# Side-chain changes in a minibinder against a bacterial MoaF-like domain

The target came from a bacterial MoaF-like domain-containing protein: MCAKAFTGEIPWEVAQLYPFVGRKAKADFGDFAFGLDFKTNREMTFTDLTGAFGELSDTVSYTAVAIRPGVFMAYWLEPNSTRSNVTHVQDIAGGTVYTNIAATDGAFTNLKGKLSLMN

The starting design was a 91-residue minibinder: GLNLSKLPLDLKFVEELIEEVREGLEKNPIEGVVPFKDAVLYALRLFALSLVEMPGGKPNEKQKKSIRENIYAIADMAIETEKEQYARELQ

In silico complex, binder last:
Amino acid sequence: MCAKAFTGEIPWEVAQLYPFVGRKAKADFGDFAFGLDFKTNREMTFTDLTGAFGELSDTVSYTAVAIRPGVFMAYWLEPNSTRSNVTHVQDIAGGTVYTNIAATDGAFTNLKGKLSLMN
Amino acid sequence: GLNLSKLPLDLKFVEELIEEVREGLEKNPIEGVVPFKDAVLYALRLFALSLVEMPGGKPNEKQKKSIRENIYAIADMAIETEKEQYARELQ
């Protein structure tokens, strides 16, 4: 077992910084899409790009955690809008986002979409 | 950082979910995934924070079922990204 080599020298540990900080991303689910403006390492504003949700927008406090090289779990509560919990699993190199939305009434929605850089 | 004792969660229910996920990971270990257990706990924390805003502050049985389903869905999403990365590397 090569545990020593994995714990000390795995390059993805050096790249734990969330690459979207200061950038804008697009999460595109086909019938609708959201722009995600990652203003800081803790603040993001999403905006409905398609009008499917009446140009819904909210500014949220988010957390992003690297779970594998190039894969992040990002999550937040939408306190000024839907009050839903949103969790993304983002495969950045593959351009894929999985979204889990947990509504306050106990319903949840799971979506798979395309993730890309807008700026 | 995560402090479950401050949340209006049924701690026994949360502990059972964590054990179920741990057992699943032992059957299907995900190489390179560090720290998958912590990602599950982060998702539980986020969902629990939304429950604190509800009247009463405790999940009912429908909400508990939804929490369980959400945790498994989030775990499945992480597993799917590994499968997709592996498939890309084989091309």
């Amino acid at each position: 077992m090569c545990a020593k080599a994995f714990t000390g020298e795995i390059p993805w540990e050096v790249a734990q910084l969330y690459p979207f900080v200061g950038r804008k991303a697009k999460a595109d689910f086909g019938d609708f899409a959201f722009g995600l403006d990652f203003k800081t390492n803790r603040e993001m504003t999403f905006t409905d790009l398609t009008g499917a949700f009446g140009e819904l927008s909210d500014t949220v406090s988010y957390t992003a955690v690297a779970i594998r090289p190039g894969v992040f779990m990002a999550y937040w509560l939408e306190p000024n809008s839907t009050r839903s919990n949103v969790t993304h699993v983002q495969d950045i190199a593959g351009g894929t986002v999985y979204t889990n939305i947990a509504a306050t009434d106990g319903a949840f929605t799971n979506l798979k979409g395309k993730l890309s850089l807008m700026n | 950082g995560l402090n479950l004792s401050k949340l209006p969660l049924d701690l026994k229910f949360v502990e059972e979910l964590i054990e179920e996920v741990r057992e699943g990971l032992e059957k299907n270990p995900i190489e390179g995934v560090v720290p998958f257990k912590d990602a599950v706990l982060y998702a539980l924390r986020l969902f629990a924070l939304s429950l604190v805003e509800m009247p009463g502050g405790k999940p009912n049985e429908k909400q508990k079922k939804s929490i369980r389903e959400n945790i498994y869905a989030i775990a499945d999403m992480a597993i799917e990204t590994e499968k997709e990365q592996y498939a890309r590397e084989l091309q």

The site lay mainly on the target's β-strands. It combined nonpolar side chains (V65, I67, M73, V89, F108), polar ones (Y75, N85, T87, N100) and charges (R68, D91, K112), along with loop residues such as F6, P69 and T104.

All structures and binding effects described here were computed rather than measured. Each mutant was made from the current lead, the best design at that point, and compared with it. Below, residues belong to the binder unless labelled as the target's.

## N70T

Predicted binding worsened with N70T, and the starting design remained the current lead. The change put a shorter, β-branched side chain in place of an amide in helix 3. Neither design could be placed reliably on the target, so no contact could account for the loss.

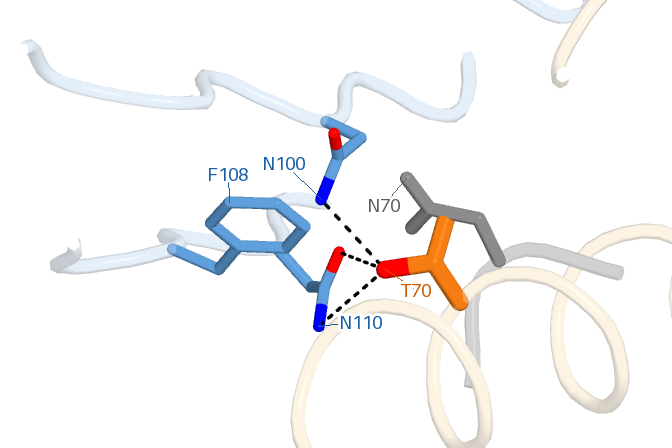
N70T near target N100, F108 and N110, with the earlier binder overlaid on the new pose, the old side chain in gray, the new one in orange and target residues in blue. Each close-up shows one of several predicted models, with close polar atoms joined by dashes; the discussion ignores those that don't recur across predictions.

## F47I

For the F47I mutant, the computed result was a loss of binding relative to the current lead, and phenylalanine was kept. Isoleucine removed an aromatic ring from helix 2 and is less suited to a helix than many nonpolar residues, but the binding mode was uncertain both before and after, leaving the cause open.

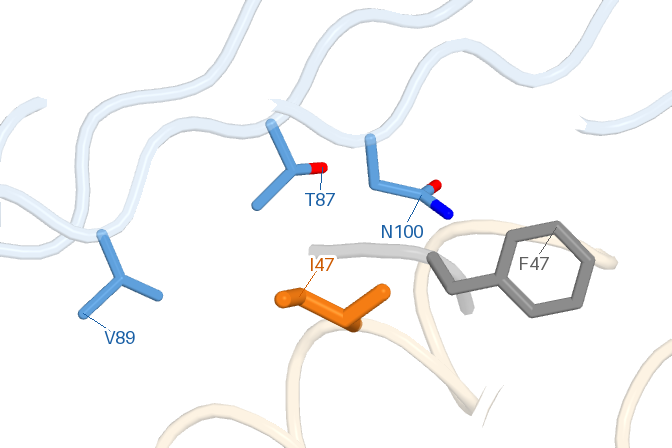
F47I near target T87, V89 and N100, with the earlier binder overlaid on the new pose.

## P55Y

With the current lead as reference, P55Y was predicted to bind far better, and it was carried forward. The proline design had no dependable pose, whereas Y55 in helix 2 donated or accepted a hydrogen bond at the backbone of target A103 and rested against target T104.

Tyrosine probably provided an anchor, pairing a hydroxyl for the backbone with a ring for packing. Removing proline, which lacks a backbone NH, may also have helped the helix.

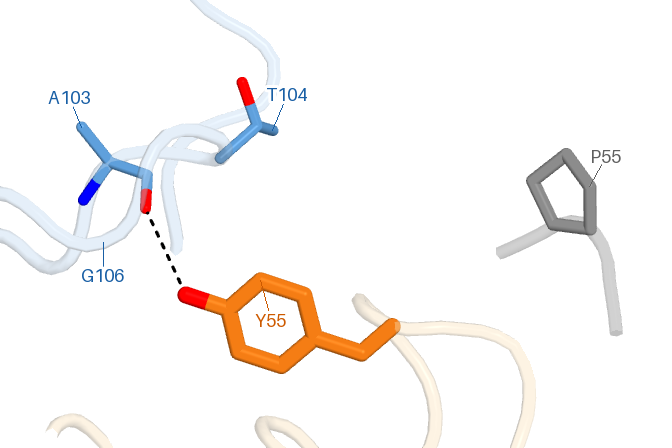
P55Y near target A103, T104 and G106, with the earlier binder overlaid on the new pose.

## D38H

In the model, the D38H mutant seemed to bind about as strongly as the current lead, and it was not adopted. D38 in helix 2 had no persistent partner, while histidine lay against target F6. Y42 also reached that ring, but packing was lost between F47 and target N85 and between N70 and target N100. The gains and losses may have cancelled.

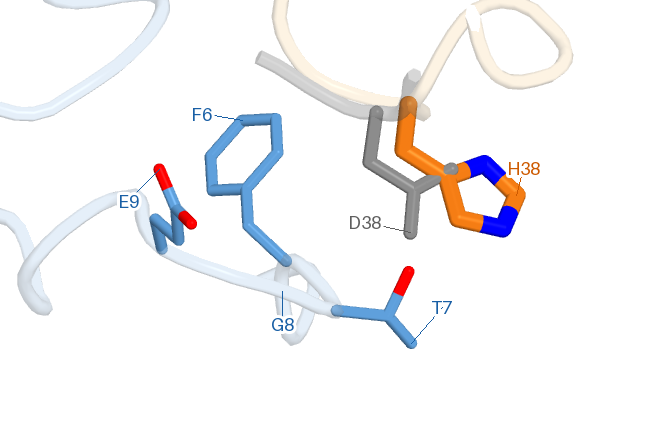
D38H beside target F6, T7, G8 and E9.

## N70H

The N70H mutant was predicted to engage the target less strongly than the current lead did, so asparagine stayed. N70 hydrogen-bonded to target N100 and packed against target N100 and F108. Histidine preserved these contacts and added target A102, while M54 lost contact with target T104.

The larger ring may have disturbed nearby packing. Since threonine had also fared worse, the position appeared to favor the size and shape of asparagine.

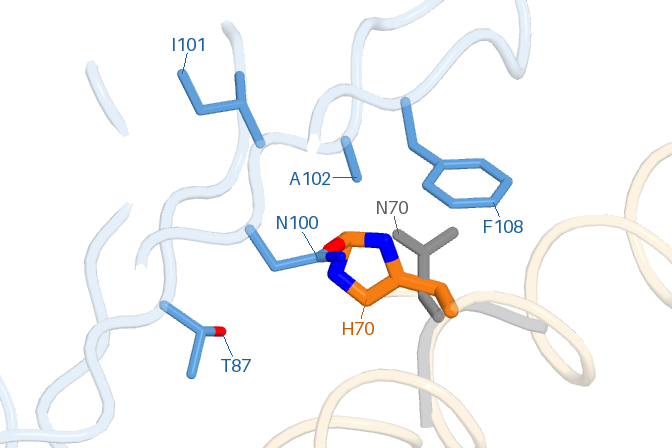
N70H with target T87, N100, A102 and F108.

## E31K

Against the current lead, E31K likely tied on predicted binding and was set aside. Neither side chain at this loop position made lasting contact with the target, which probably explains why charge reversal was tolerated. F36 lost its packing against target I67 without evident cost.

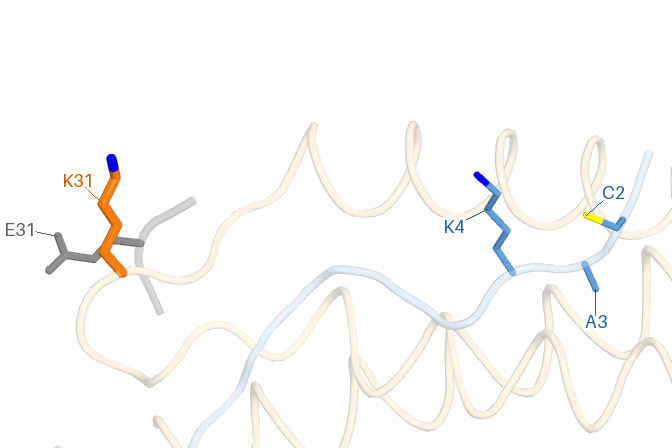
E31K with target C2, A3 and K4.

## A78I

Modelled binding improved with A78I, and this mutant became the current lead. In helix 3, alanine had only grazed target I67 and V89, whereas isoleucine packed against both. The longer nonpolar side chain plausibly filled space over this hydrophobic patch.

The binder also shifted. Y42 gained target F6 and I10, and F47 gained target M73, while F36 and V40 left target I67 and A43 left target V65. Some of the benefit may therefore have come from the new seating.

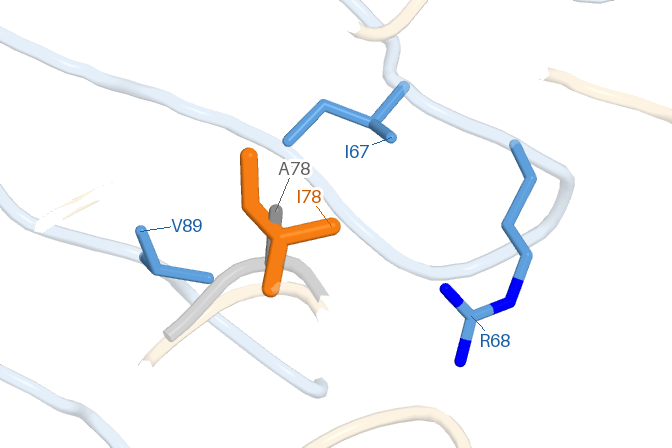
A78I facing target I67, R68 and V89.

## F36D

Binding computed for the F36D mutant fell below that of the current lead, and the change was dropped. The loop phenylalanine had lain against target R68 and P69, but aspartate merely brushed target I67 and formed no salt bridge with the arginine. Y42 and A43 picked up target V65, and Y42 lost target F6. A broad ring apparently suited this surface better than a short carboxylate.

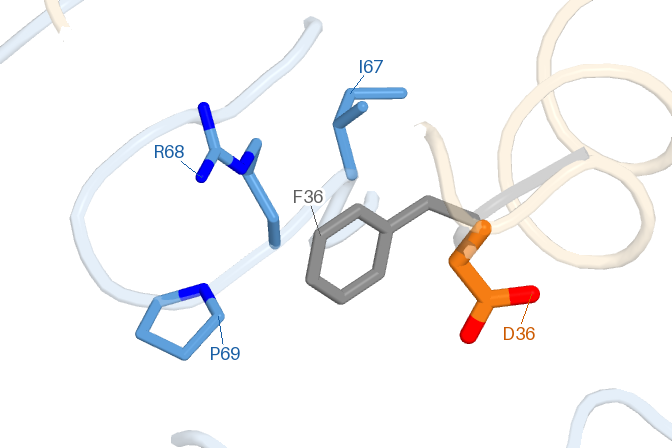
F36D next to target I67, R68 and P69.

## E15D

Comparison of E15D with the current lead gave equivalent predicted binding, and glutamate was retained. E15 in helix 1 only skimmed target C2 and A3, and the shorter aspartate made no stable contact. That marginal touch evidently contributed little.

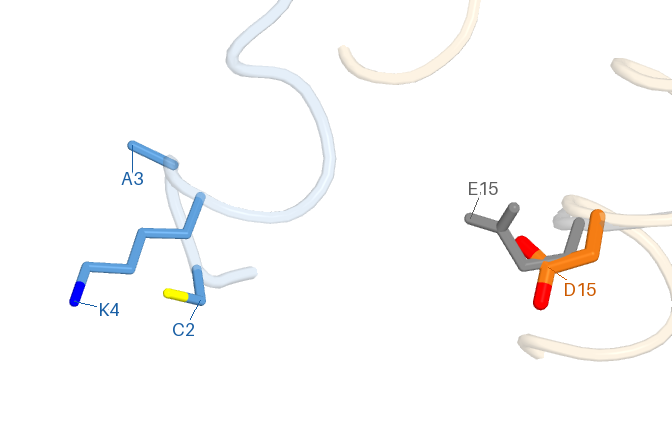
E15D with target C2, A3 and K4.

## I74Y

The I74Y mutant appeared, in the prediction, to bind far less strongly than the current lead and was rejected. I74 in helix 3 packed against target T87 and N100. Tyrosine kept both, extended to target M73 and V89, and hydrogen-bonded to the backbone of target T87, V89 and Y98. A39 also gained target W12, and M54 gained target A103.

However, M77, about a helical turn away, lost its packing on target V89, T99 and N100. The bulky ring probably crowded out this neighbor, and its hydrogen bonds may not have repaid the cost of burying a hydroxyl. New contacts were thus no guarantee of a better fit.

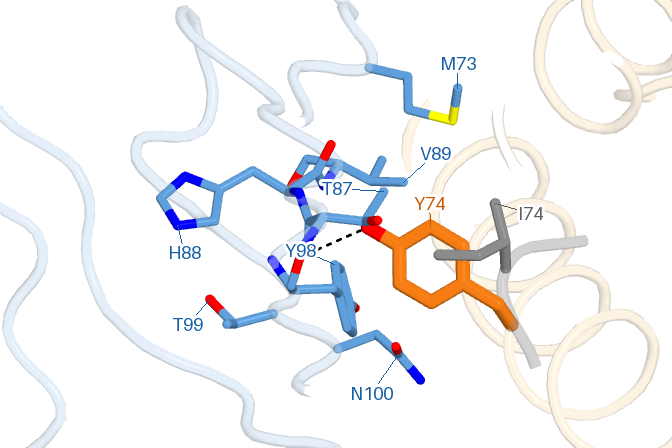
I74Y among target M73, T87, V89, Y98 and N100.

## I78R

As modelled, the I78R mutant engaged the target far more weakly than the current lead did, and isoleucine was kept. Arginine still touched target I67, but it gave up target V89 and lay against target R68, bringing like charges together. T81 lost its side-chain and backbone hydrogen bonds to target R68, and M54 lost target A102.

Repulsion and poorer hydrophobic packing probably both contributed. Together with the alanine result, this suggested that position 78 needed nonpolar bulk.

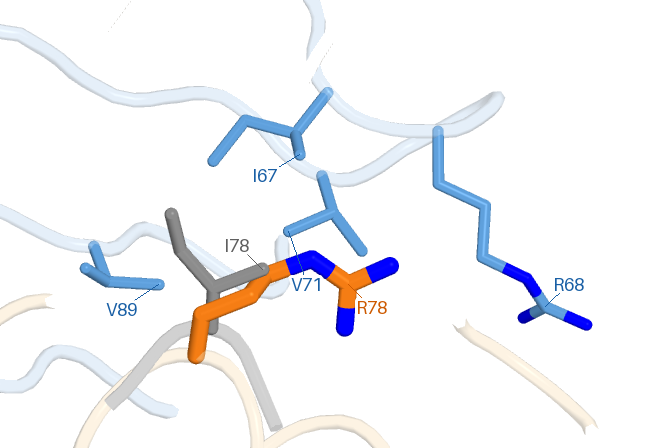
I78R with target I67, R68, V71 and V89.

## E84R

E84R likely drew level with the current lead on computed binding and was not carried forward. E84 in helix 3 formed a salt bridge with target K112. Arginine put a positive charge near that lysine but hydrogen-bonded to target T96.

Target R68 gained packing from Q85 and a salt bridge from E89 while losing its hydrogen bonds with T81, and M77 left target T99. These exchanges may have balanced, so a nearby like charge was not always costly.

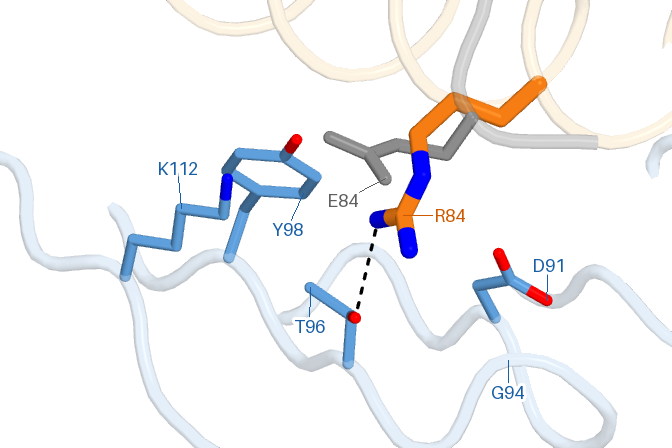
E84R with target D91, T96, Y98 and K112.

## Y55K

Predicted binding worsened sharply with Y55K, and tyrosine remained. Lysine found no consistent partner, forfeiting the hydrogen bond to the backbone of target A103 and the packing on target T104. Although F47 gained target Y75, A39 lost target I67, Y42 lost target F6, and S50 lost its hydrogen bond to target N85.

Lysine is well suited to helices, yet like proline it fell far short of tyrosine. The advantage of Y55 therefore probably rested on its own contacts more than on the absence of proline.

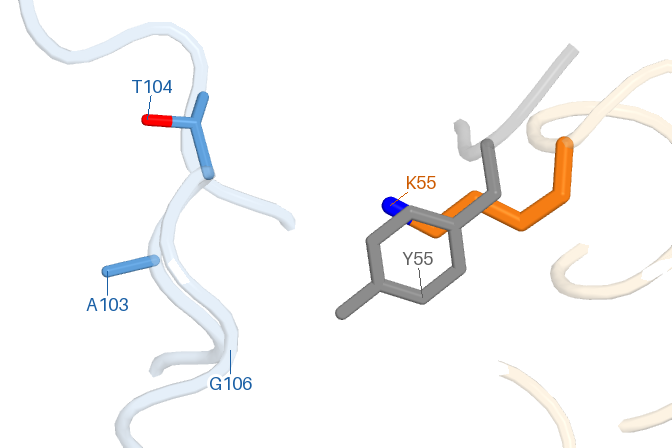
Y55K near target A103, T104 and G106.

## E82L

For the E82L mutant, the calculation showed a gain in binding over the current lead, which it replaced. E82 in helix 3 had packed against target R68 and formed a salt bridge with it. Leucine retained the packing and also reached target I67.

T81 exchanged its hydrogen bonds to target R68 for packing on target V89. Y42 gained target V65, Q85 gained target R68, and F36 lost target P69. Extending the hydrophobic cluster beside I78 seemingly outweighed the lost polar interactions, for which water often competes.

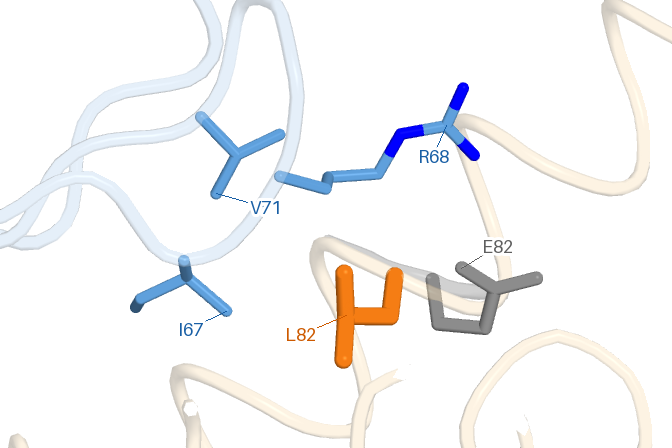
E82L beside target I67, R68 and V71.

## L46S

Set against the current lead, L46S came out worse in predicted binding and was discarded. L46 in helix 2 packed against target Y75, whereas serine hydrogen-bonded to it. A43 gained target V65 and F47 gained target Y75, but M54 lost target A102 and T104, and Y55 lost its bond to the backbone of target A103. Leucine's bulk may have both covered the target ring and positioned the helix for those farther contacts.

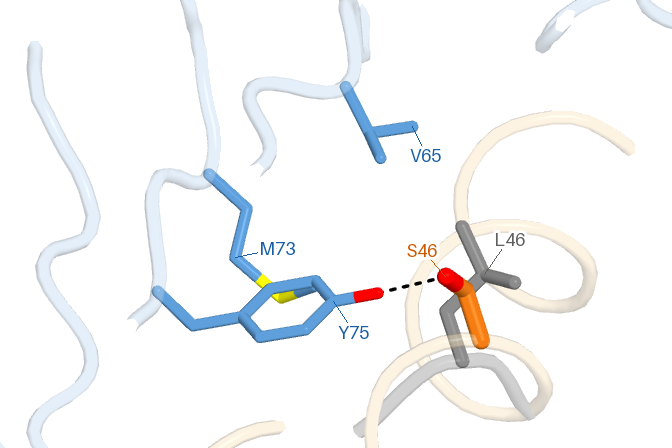
L46S with target V65, M73 and Y75.

## Q85G

The Q85G mutant seemed to match the current lead in modelled binding, and glutamine was kept. Q85 in helix 3 leaned on target R68, while glycine had no sustained contact. That packing appeared dispensable, making it an unlikely source of the gain from E82L.

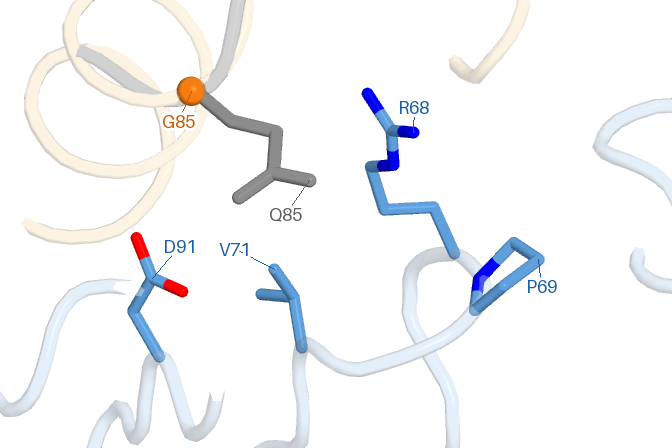
Q85G near target R68, P69, V71 and D91.

## The design with P55Y, A78I and E82L

The best design overall carried P55Y, A78I and E82L: GLNLSKLPLDLKFVEELIEEVREGLEKNPIEGVVPFKDAVLYALRLFALSLVEMYGGKPNEKQKKSIRENIYAIADMIIETLKEQYARELQ

It was predicted to bind far better than the starting design, through a confidently modelled interface formed mainly by helices 2 and 3.

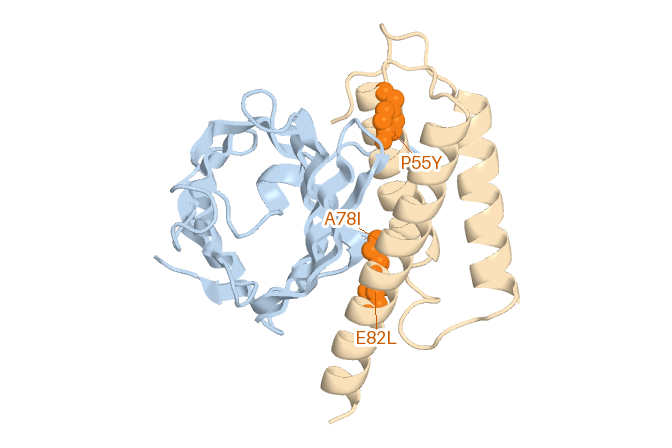
The final complex, with the target in pale blue, the binder in pale orange and the side chains changed by P55Y, A78I and E82L as orange spheres.

## What the predictions favored

The predictions favored tyrosine at position 55, against target A103 and T104, and aliphatic side chains at 78 and 82, covering target I67 and its neighbors. They also favored keeping phenylalanine at 36 and 47, leucine at 46 against target Y75, asparagine at 70 bonded to target N100, and a compact isoleucine at 74. M54 and M77 packed broadly in the final model but were never varied. Positions 15, 31, 38, 84 and 85 tolerated the change tried at each.

The predictions disfavored proline or lysine at 55, tyrosine at 74, arginine at 78 beside target R68, and small polar replacements at 36 and 46. Across this surface, side chains that fitted without displacing their neighbors generally fared better than those that simply added hydrogen bonds.